Scientist: The target is a toxin from Rhizobium, or possibly one domain of it: MSYRLTRRAADNIREIYRRGTEIFGEAQAEAYHLHLEYVFELIADNPQISPERTEITPPARVHPAGSHLVIYRLKDNGDVIIIAVPNARADWQDNFG

The starting antibody Fv, numbered sequentially along each chain, is: VH: QVQLVESGGGLIQPGGSLRLSCAASGFTFSKYAMSWVRQAPGKGLEWVSVIFHNGNTYYADSVKGRFTISRDNSKNTLYLQMNSLRAEDTAVYYCARVLPGVIFIMYWGQGTLVTVSS VL: QSALTQPPSASGSPGQSVTISCTGTSSDVGGYTPVSWYQQHPGKAPKLMIYEDKYRPSGVPDRFSGSKSGNTASLTVSGLQAEDEADYYCSSYIEDTNKIVFGGGTKLTVL

Co-folded model of the target and the binder:
Amino acid sequence: MSYRLTRRAADNIREIYRRGTEIFGEAQAEAYHLHLEYVFELIADNPQISPERTEITPPARVHPAGSHLVIYRLKDNGDVIIIAVPNARADWQDNFG
Amino acid sequence: QVQLVESGGGLIQPGGSLRLSCAASGFTFSKYAMSWVRQAPGKGLEWVSVIFHNGNTYYADSVKGRFTISRDNSKNTLYLQMNSLRAEDTAVYYCARVLPGVIFIMYWGQGTLVTVSS
Amino acid sequence: QSALTQPPSASGSPGQSVTISCTGTSSDVGGYTPVSWYQQHPGKAPKLMIYEDKYRPSGVPDRFSGSKSGNTASLTVSGLQAEDEADYYCSSYIEDTNKIVFGGGTKLTVL
């Protein structure tokens, strides 16, 4: 299985961890971070688990993870690129396309 | 309560082999990356190796080909097999827990001393 | 593997501030590569003091602060106390090679 994070996605998960430590404490932030990593691996093992959304420019796939969404695409070689991990209730579509 | 307890250190002659163990408790071991970091007497910290939760391993150039990191998730145990030991491998070896994707070390063991000497 | 560059020693009197530098390259300290700082008292395991350049884990006093500019990360210890006398190490993770790198360490003496 193979996935890579964009800089935006890496910044997203680091900020999620940091905010989680402020709000819920380090143990809960760590558990949530491990859940995000599990979802990334699930996507890498089954890249077509979510359908491509063509209303997004460029087209991307969207998979839920807790209170967040995982925005990803597939490279031609089958590798997964995790583009962003926005909050599910935010206006995340405004930052695409 | 996260605990990491290293064992297996001792005195060995150059060219010898030694296997270190790190018993882990207080967390779901299989979900974390685990690392070895060493410190020669009076010297600084030197990263040795990491094993990720998916089994991928990486090594410092100074030990690559001689040391093998491994894990047994059923026993919550991290291992370091050290072969072809040299005097410069003399150090305290620390076991460390690493959160995947956010690479810093919040939890360290207390270390086990390896002395390589004639 | 290259160590990150730290001064071998630093000193200050109680109540003063001391800044310890950690210099690398754009691939190991600069840009988007997060830097962490560790404190180590003699005979003890290291303790994480700063992660992701500037954040303190729970239990670390706010007189420890981190910053980064260009290819240099800095740890500032304000209001020096006797227990701050220790060795300090910076560290980064090189994502392209999955290697962890440490600085050479700085011995902080409280005069």
């Amino acid at each position: 299985m193979s996935y890579r994070l964009t800089r935006r996605a890496a910044d997203n998960i680091r900020e999620i961890y940091r905010r989680g430590t402020e709000i819920f404490g380090e143990a809960q932030a760590e558990a949530y971070h491990l859940h995000l990593e599990y979802v990334f691996e699930l996507i890498a093992d089954n890249p077509q688990i979510s359908p491509e959304r063509t209303e997004i420019t460029p087209p991307a796939r969207v998979h839920p993870a807790g209170s967040h969404l995982v925005i990803y695409r597939l490279k031609d070689n089958g590798d997964v690129i995790i583009i962003a991990v926005p909050n599910a209730r935010a206006d995340w579509q405004d930052n695409f396309g | 309560q996260v605990q990491l307890v290293e064992s297996g250190g001792g005195l060995i002659q150059p060219g010898g082999s030694l296997r270190l163990s790190c018993a882990a408790s207080g967390f779901t071991f299989s979900k974390y990356a685990m690392s070895w970091v060493r410190q020669a007497p009076g010297k600084g910290l030197e990263w040795v190796s990491v094993i990720f939760h998916n089994g991928n391993t990486y090594y410092a150039d100074s030990v690559k080909g001689r040391f093998t990191i491994s894990r047994d998730n059923s026993k919550n145990t991290l291992y370091l097999q050290m072969n072809s030991l040299r005097a410069e491998d003399t150090a305290v070896y620390y076991c460390a827990r690493v959160l995947p994707g956010v690479i810093f070390i919040m939890y360290w063991g207390q270390g086990t001393l390896v002395t390589v000497s004639s | 593997q290259s160590a990150l560059t730290q001064p071998p020693s630093a000193s200050g009197s109680p109540g003063q501030s001391v800044t310890i530098s950690c210099t690398g390259t754009s691939s190991d300290v600069g840009g988007y590569t997060p830097v962490s700082w560790y404190q180590q008292h003699p005979g003890k395991a290291p303790k994480l003091m700063i992660y992701e350049d500037k954040y303190r884990p729970s239990g670390v006093p706010d007189r420890f602060s981190g910053s980064k500019s260009g290819n240099t990360a800095s740890l500032t210890v304000s209001g020096l106390q006797a227990e701050d006398e220790a060795d300090y190490y910076c560290s980064s993770y090189i994502e392209d090679t999955n290697k962890i790198v440490f600085g050479g360490g700085t011995k902080l003496t409280v005069l």

None of these binders has been made or tested, so structures and binding effects alike are predictions.

Does mutating VH asparagine 54 to serine and VL tyrosine 51 to histidine impair binding?

Colleague: Yes, predicted binding is impaired. In the parent, VL Tyr51 rests against target Tyr17, while VH Asn54 makes no steady contact. The mutant has no reliable pose, so the cause is unclear.

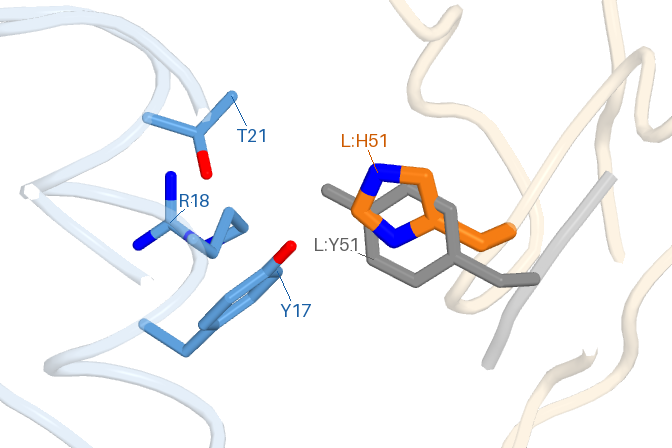
VL tyrosine 51 to histidine near target Tyr17, Arg18 and Thr21, with the old side chain gray, the new one orange and target residues blue. The close-ups each come from a single predicted structure, whose polar contacts are dashed; the text goes by what most predictions agree on, which may be fewer bonds.

Scientist: Characterise the outcome of VH tyrosine 32 to phenylalanine with VH leucine 99 to valine.

Colleague: Severely impaired binding is predicted. VH Tyr32 hydrogen-bonds to target Glu30, and VH Leu99 nestles among target Tyr17, Glu30, His33 and Leu34. Phenylalanine lacks the hydroxyl and valine has less reach, which may explain why no clear pose emerges.

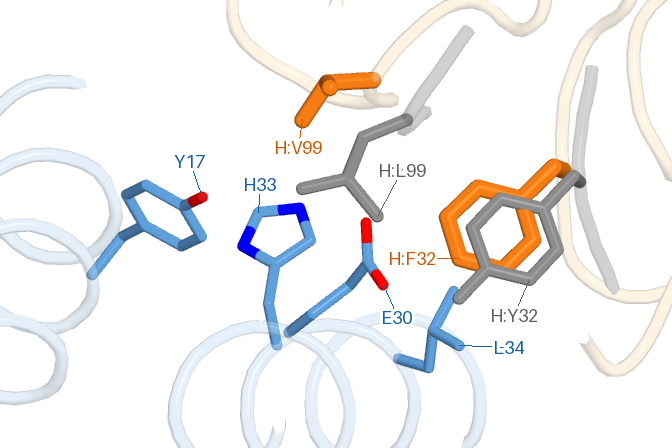
VH leucine 99 to valine and tyrosine 32 to phenylalanine on the parent's pose, near target Tyr17, Glu30, His33 and Leu34.

Scientist: Better, worse or tie: VH histidine 53 to phenylalanine with VL proline 34 to alanine?

Colleague: Far worse, by prediction, with no dependable pose. Phenylalanine cannot reproduce the hydrogen bond from VH His53 to target Glu41, and alanine replaces the rigid VL Pro34 ring lying against target Arg14. Either could matter.

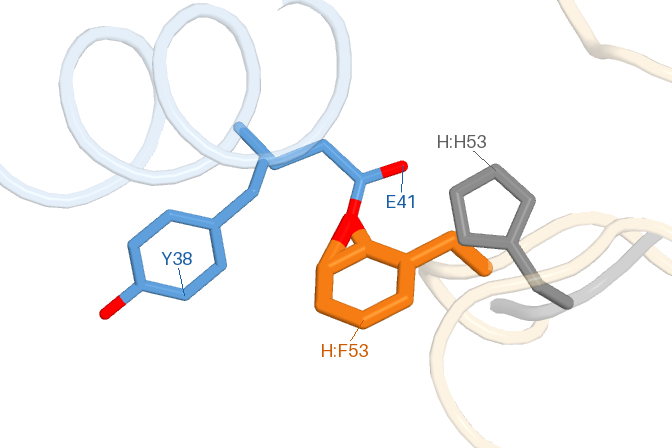
VH histidine 53 to phenylalanine near target Tyr38 and Glu41.

Scientist: Is the interaction likely to be reinforced by VH arginine 97 and leucine 99 both to histidine?

Colleague: No, it is predicted to be badly undermined, and the pose is uncertain. VH Arg97 forms a salt bridge with target Glu30, which a shorter, mostly neutral histidine probably cannot keep. The other histidine puts a polar ring at a largely hydrophobic contact.

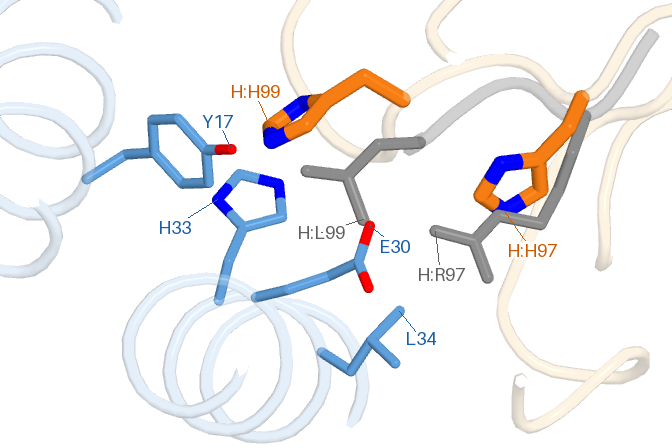
VH leucine 99 and arginine 97 to histidine on the parent's pose, near target Tyr17, Glu30, His33 and Leu34.

Scientist: Does VH asparagine 54 to valine with VL tyrosine 55 to glutamate weaken binding?

Colleague: Yes, predicted binding weakens. VL Tyr55 lies against target Arg18. Glutamate might seem a natural partner for arginine, but it gives up the ring's broad surface. Without a trustworthy pose, neither mutation can be singled out.

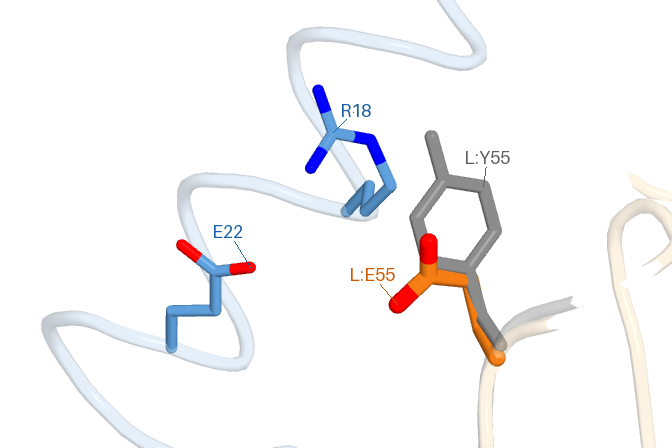
VL tyrosine 55 to glutamate near target Arg18 and Glu22.

Scientist: What is the outcome of VH tyrosine 32 to aspartate with VL serine 58 to arginine?

Colleague: Much weaker predicted binding, and no settled pose. Aspartate replaces a hydrogen-bond donor to target Glu30 with a like charge, plausibly causing repulsion. VL Ser58 bonds to target Glu26 through its backbone, so arginine need not add anything.

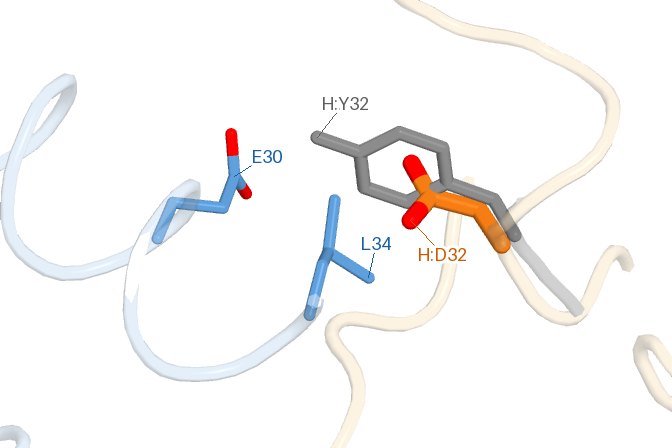
VH tyrosine 32 to aspartate on the parent's pose, near target Glu30 and Leu34.

Scientist: How would you tag VH tyrosine 32 to histidine, leucine 99 to glycine and glycine 101 to alanine, plus VL serine 58 to arginine?

Colleague: Far worse in the prediction, which cannot place the mutant reliably. VH Gly101 only grazes target His33 and Glu37. Deleting the VH Leu99 side chain while shortening VH Tyr32 probably costs more, since both cover target Glu30 and Leu34.

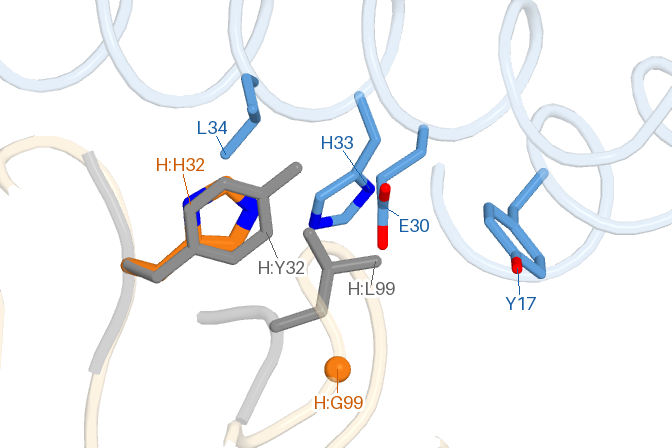
VH leucine 99 to glycine and tyrosine 32 to histidine on the parent's pose, near target Tyr17, Glu30, His33 and Leu34.

Scientist: Is binding reinforced by VH tyrosine 32 to lysine and valine 102 to isoleucine, with VL proline 34 to leucine and glutamate 52 to arginine?

Colleague: No, it is likely greatly undermined, with no credible pose. VL Pro34 and Glu52 both meet target Arg14, where added bulk and a reversed charge could be unwelcome. The VH Tyr32 ring goes too, while VH Val102 only brushes target His33.

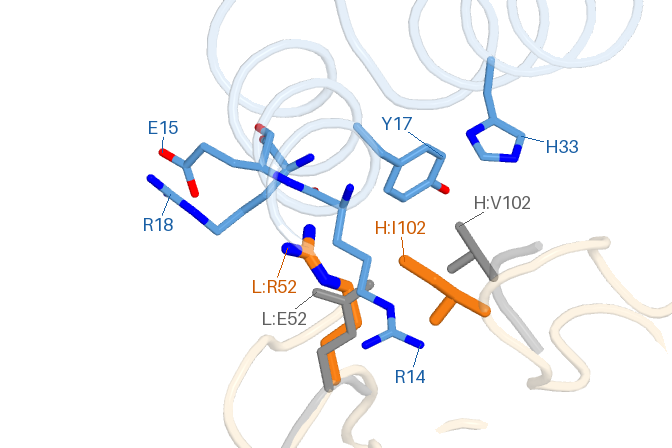
VL glutamate 52 to arginine and VH valine 102 to isoleucine on the parent's pose, near target Arg14, Tyr17 and His33.

Scientist: Does VH asparagine 54 to arginine with VH valine 102 to isoleucine impair binding?

Colleague: No, predicted binding improves, and this mutant becomes the parent. VH Arg54 forms salt bridges with target Glu41 and Asp45, using length and charge that asparagine, serine and valine lack. The larger VH Ile102 settles against target Arg14, Tyr17 and His33. Both may contribute.

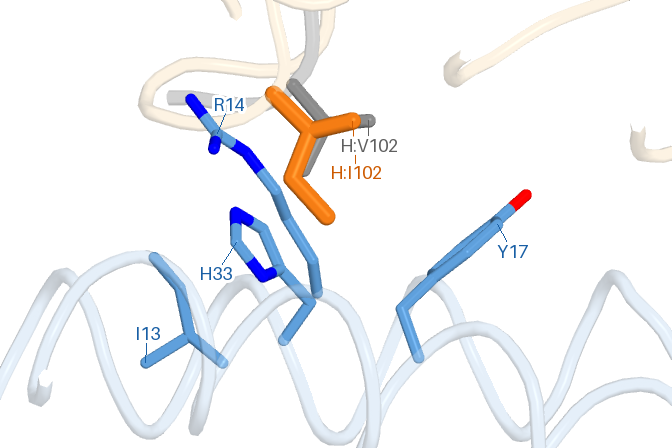
VH valine 102 to isoleucine near target Ile13, Arg14, Tyr17 and His33.

Scientist: Characterise VH proline 100 to aspartate with VH isoleucine 102 back to valine.

Colleague: Impaired binding is expected. VH Asp100 keeps the backbone hydrogen bond to target His33, but loses proline's packing against target Leu34 and Glu37 and brings a like charge near that glutamate. Valine retains only target Arg14. An added bond from VL Ser58 to target Glu26 apparently doesn't compensate.

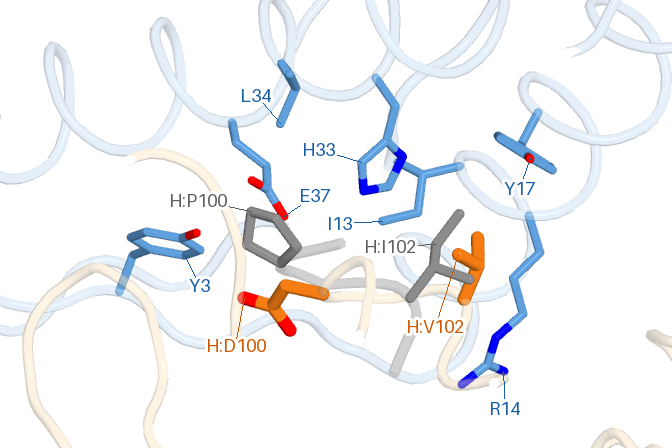
VH proline 100 to aspartate and isoleucine 102 to valine near target Arg14, Tyr17, His33, Leu34 and Glu37.

Scientist: Better, worse or tie: VH tyrosine 32 to arginine, leucine 99 to phenylalanine and tyrosine 107 to phenylalanine, plus VL tyrosine 51 to leucine?

Colleague: Far worse, as modelled, and without a firm pose. VH Tyr107 scarcely reaches target Glu30, but the other positions contact the target around Tyr17, Glu30 and Leu34. Every mutant replacing VH Tyr32 has fared badly, which suggests it matters, although it never changes alone.

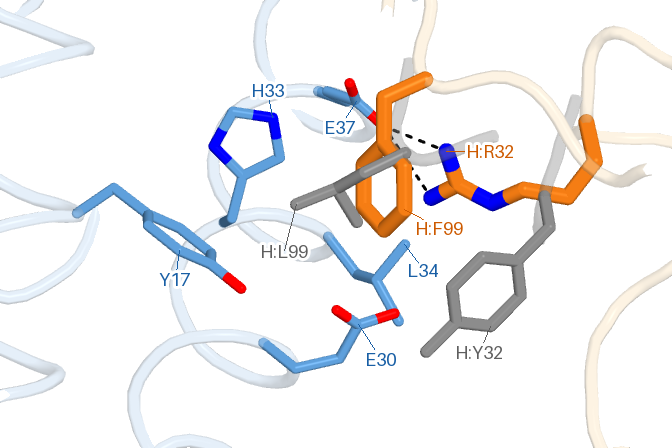
VH leucine 99 to phenylalanine and tyrosine 32 to arginine near target Tyr17, Glu30, His33 and Leu34.

Scientist: Is the interaction likely to be reinforced by VH tyrosine 107 to alanine with VL proline 57 to leucine?

Colleague: No, likely undermined. VL Leu57 makes fuller contact with target Glu26, but VH Ala107 has no steady contact, and VH Leu99 loses target Glu30 and Leu34. Perhaps the tyrosine helps support the CDR-H3 loop.

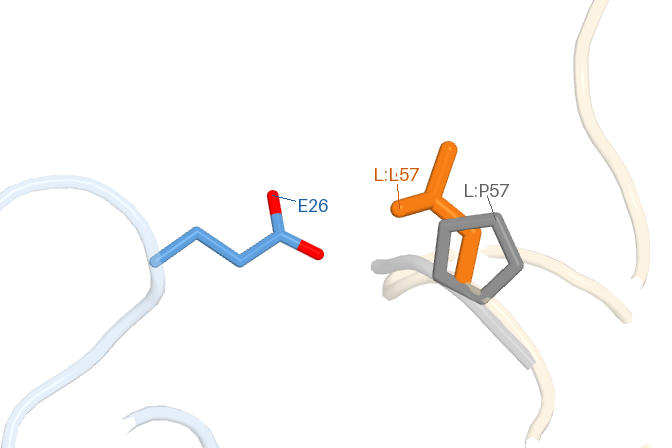
VL proline 57 to leucine near target Glu26.

Scientist: Does VH leucine 99 to phenylalanine, with VL tyrosine 32 to methionine, tyrosine 51 to arginine and glutamate 52 to aspartate, impair binding?

Colleague: No, predicted binding is about unchanged, and the parent stays. VH Phe99 loses target Leu34, and VL Met32 loses a hydrogen bond to target Arg7 while reaching Asp11. VL Arg51 still meets target Tyr17, and VL Asp52 and Asp53 gain salt bridges with target Arg14. Gains and losses may cancel.

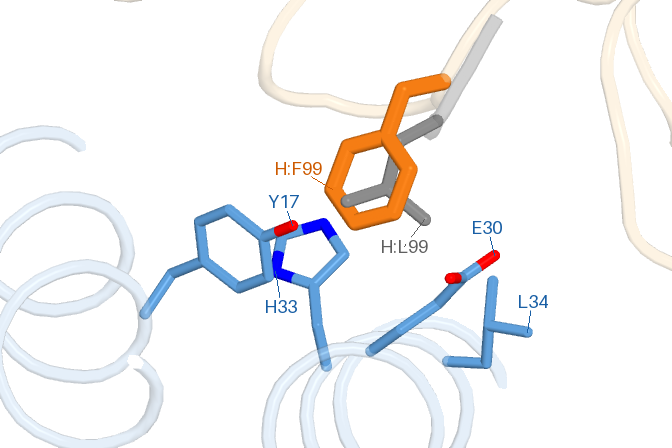
VH leucine 99 to phenylalanine near target Tyr17, Glu30, His33 and Leu34.

Scientist: What is the outcome of VH serine 30 to arginine and isoleucine 105 to lysine, with VL threonine 33 to aspartate and isoleucine 94 to alanine?

Colleague: Improved predicted binding, so all four mutations carry forward. Of these positions, only VH Lys105 gains steady contacts: a salt bridge with target Glu30 and a hydrogen bond to target Tyr17. That makes it the likeliest contributor, though it isn't isolated.

The pose also shifts, bringing VH Ile102 against hydrophobic target Leu5, Ala10 and Ile13. Meanwhile VH Lys31 leaves target Leu34, VH Leu99 leaves target Tyr17, and VH Pro100 loses its bond to target His33.

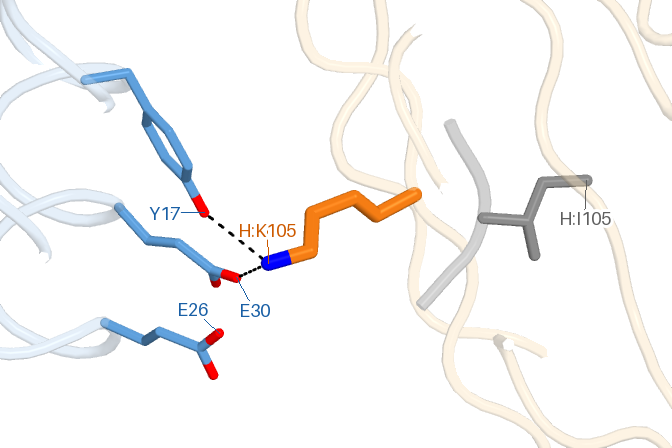
VH isoleucine 105 to lysine near target Tyr17, Glu26 and Glu30.

Scientist: How would you tag VH isoleucine 102 to phenylalanine with VL serine 58 to asparagine?

Colleague: Far worse, by prediction. VH Phe102 trades target Ile13 for Arg14, so the ring may fit poorly. Yet VL Asn58 keeps the backbone bond to target Glu26 and adds packing, and VH Leu99 regains target Tyr17. The contacts don't explain so large a drop.

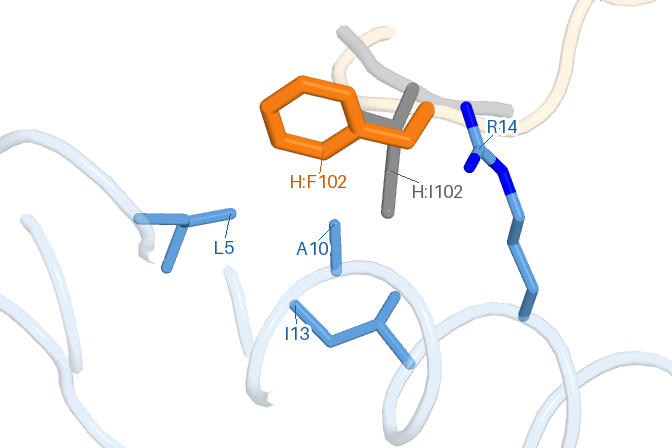
VH isoleucine 102 to phenylalanine near target Leu5, Ala10, Ile13 and Arg14.

Scientist: Is binding likely to be reinforced by VL tyrosine 32 to phenylalanine with VL tyrosine 51 to isoleucine?

Colleague: Yes, likely reinforced, and both mutations are kept. VL Tyr32 only skims the target in this parent, whereas phenylalanine lies against target Thr6, Arg7 and Ala10, perhaps fitting closer without the hydroxyl. VL Ile51 gives up target Tyr17, so that contact seems dispensable here. VH Ile102 and VL Lys54 gain packing with target Arg14, and VH Lys105 with target Glu30, while VH Arg54, VH Leu99 and VL Glu52 each lose some.

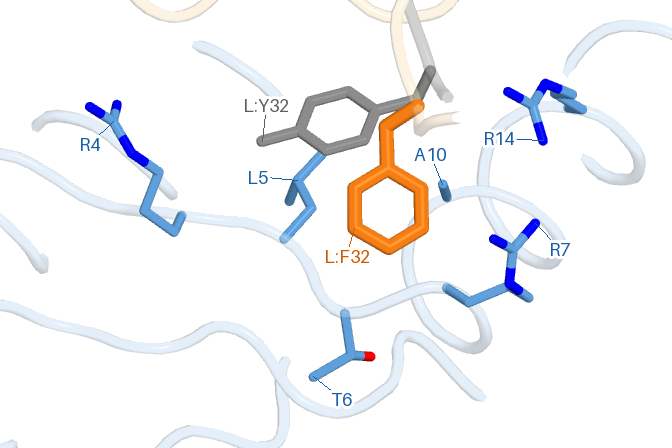
VL tyrosine 32 to phenylalanine near target Thr6, Arg7, Ala10 and Arg14.

Scientist: Which design is best overall?

Colleague: That mutant, which has a confidently modelled interface and is predicted to bind far better than the start: VH: QVQLVESGGGLIQPGGSLRLSCAASGFTFRKYAMSWVRQAPGKGLEWVSVIFHRGNTYYADSVKGRFTISRDNSKNTLYLQMNSLRAEDTAVYYCARVLPGIIFKMYWGQGTLVTVSS VL: QSALTQPPSASGSPGQSVTISCTGTSSDVGGFDPVSWYQQHPGKAPKLMIIEDKYRPSGVPDRFSGSKSGNTASLTVSGLQAEDEADYYCSSYAEDTNKIVFGGGTKLTVL

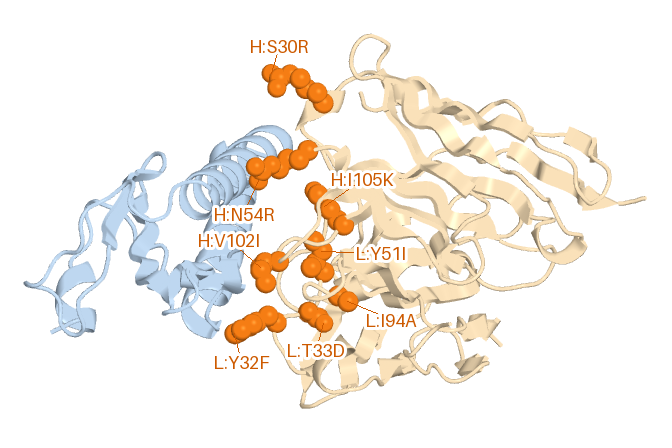
The final complex, with the target pale blue, the binder pale orange and side chains that differ from the start as orange spheres.

Scientist: So what does this target want from a binder?

Colleague: The predictions favor positive charges and hydrogen-bond donors facing its acidic residues. VH Tyr32, Arg97 and Lys105 converge on target Glu30, VH His53 bonds to target Glu41, and VH Arg54 pairs with target Asp45. VL Tyr55 and the VL Ser58 backbone bond to target Glu26. Target Arg14 takes the opposite charge, from VL Glu52.

They also favor well-fitted hydrophobic side chains: VH Leu99 against target His33 and Leu34, VH Ile102 against target Leu5, Ala10 and Ile13, VH Ile103 against target Arg14, Tyr17 and His33, and VL Phe32 against target Thr6, Arg7 and Ala10.

They argue against replacing VH Tyr32, shrinking VH Leu99, putting a ring at VH 102, or placing acids near target Glu30 and Glu37. Every mutant changes several residues, so each of those warnings is an inference.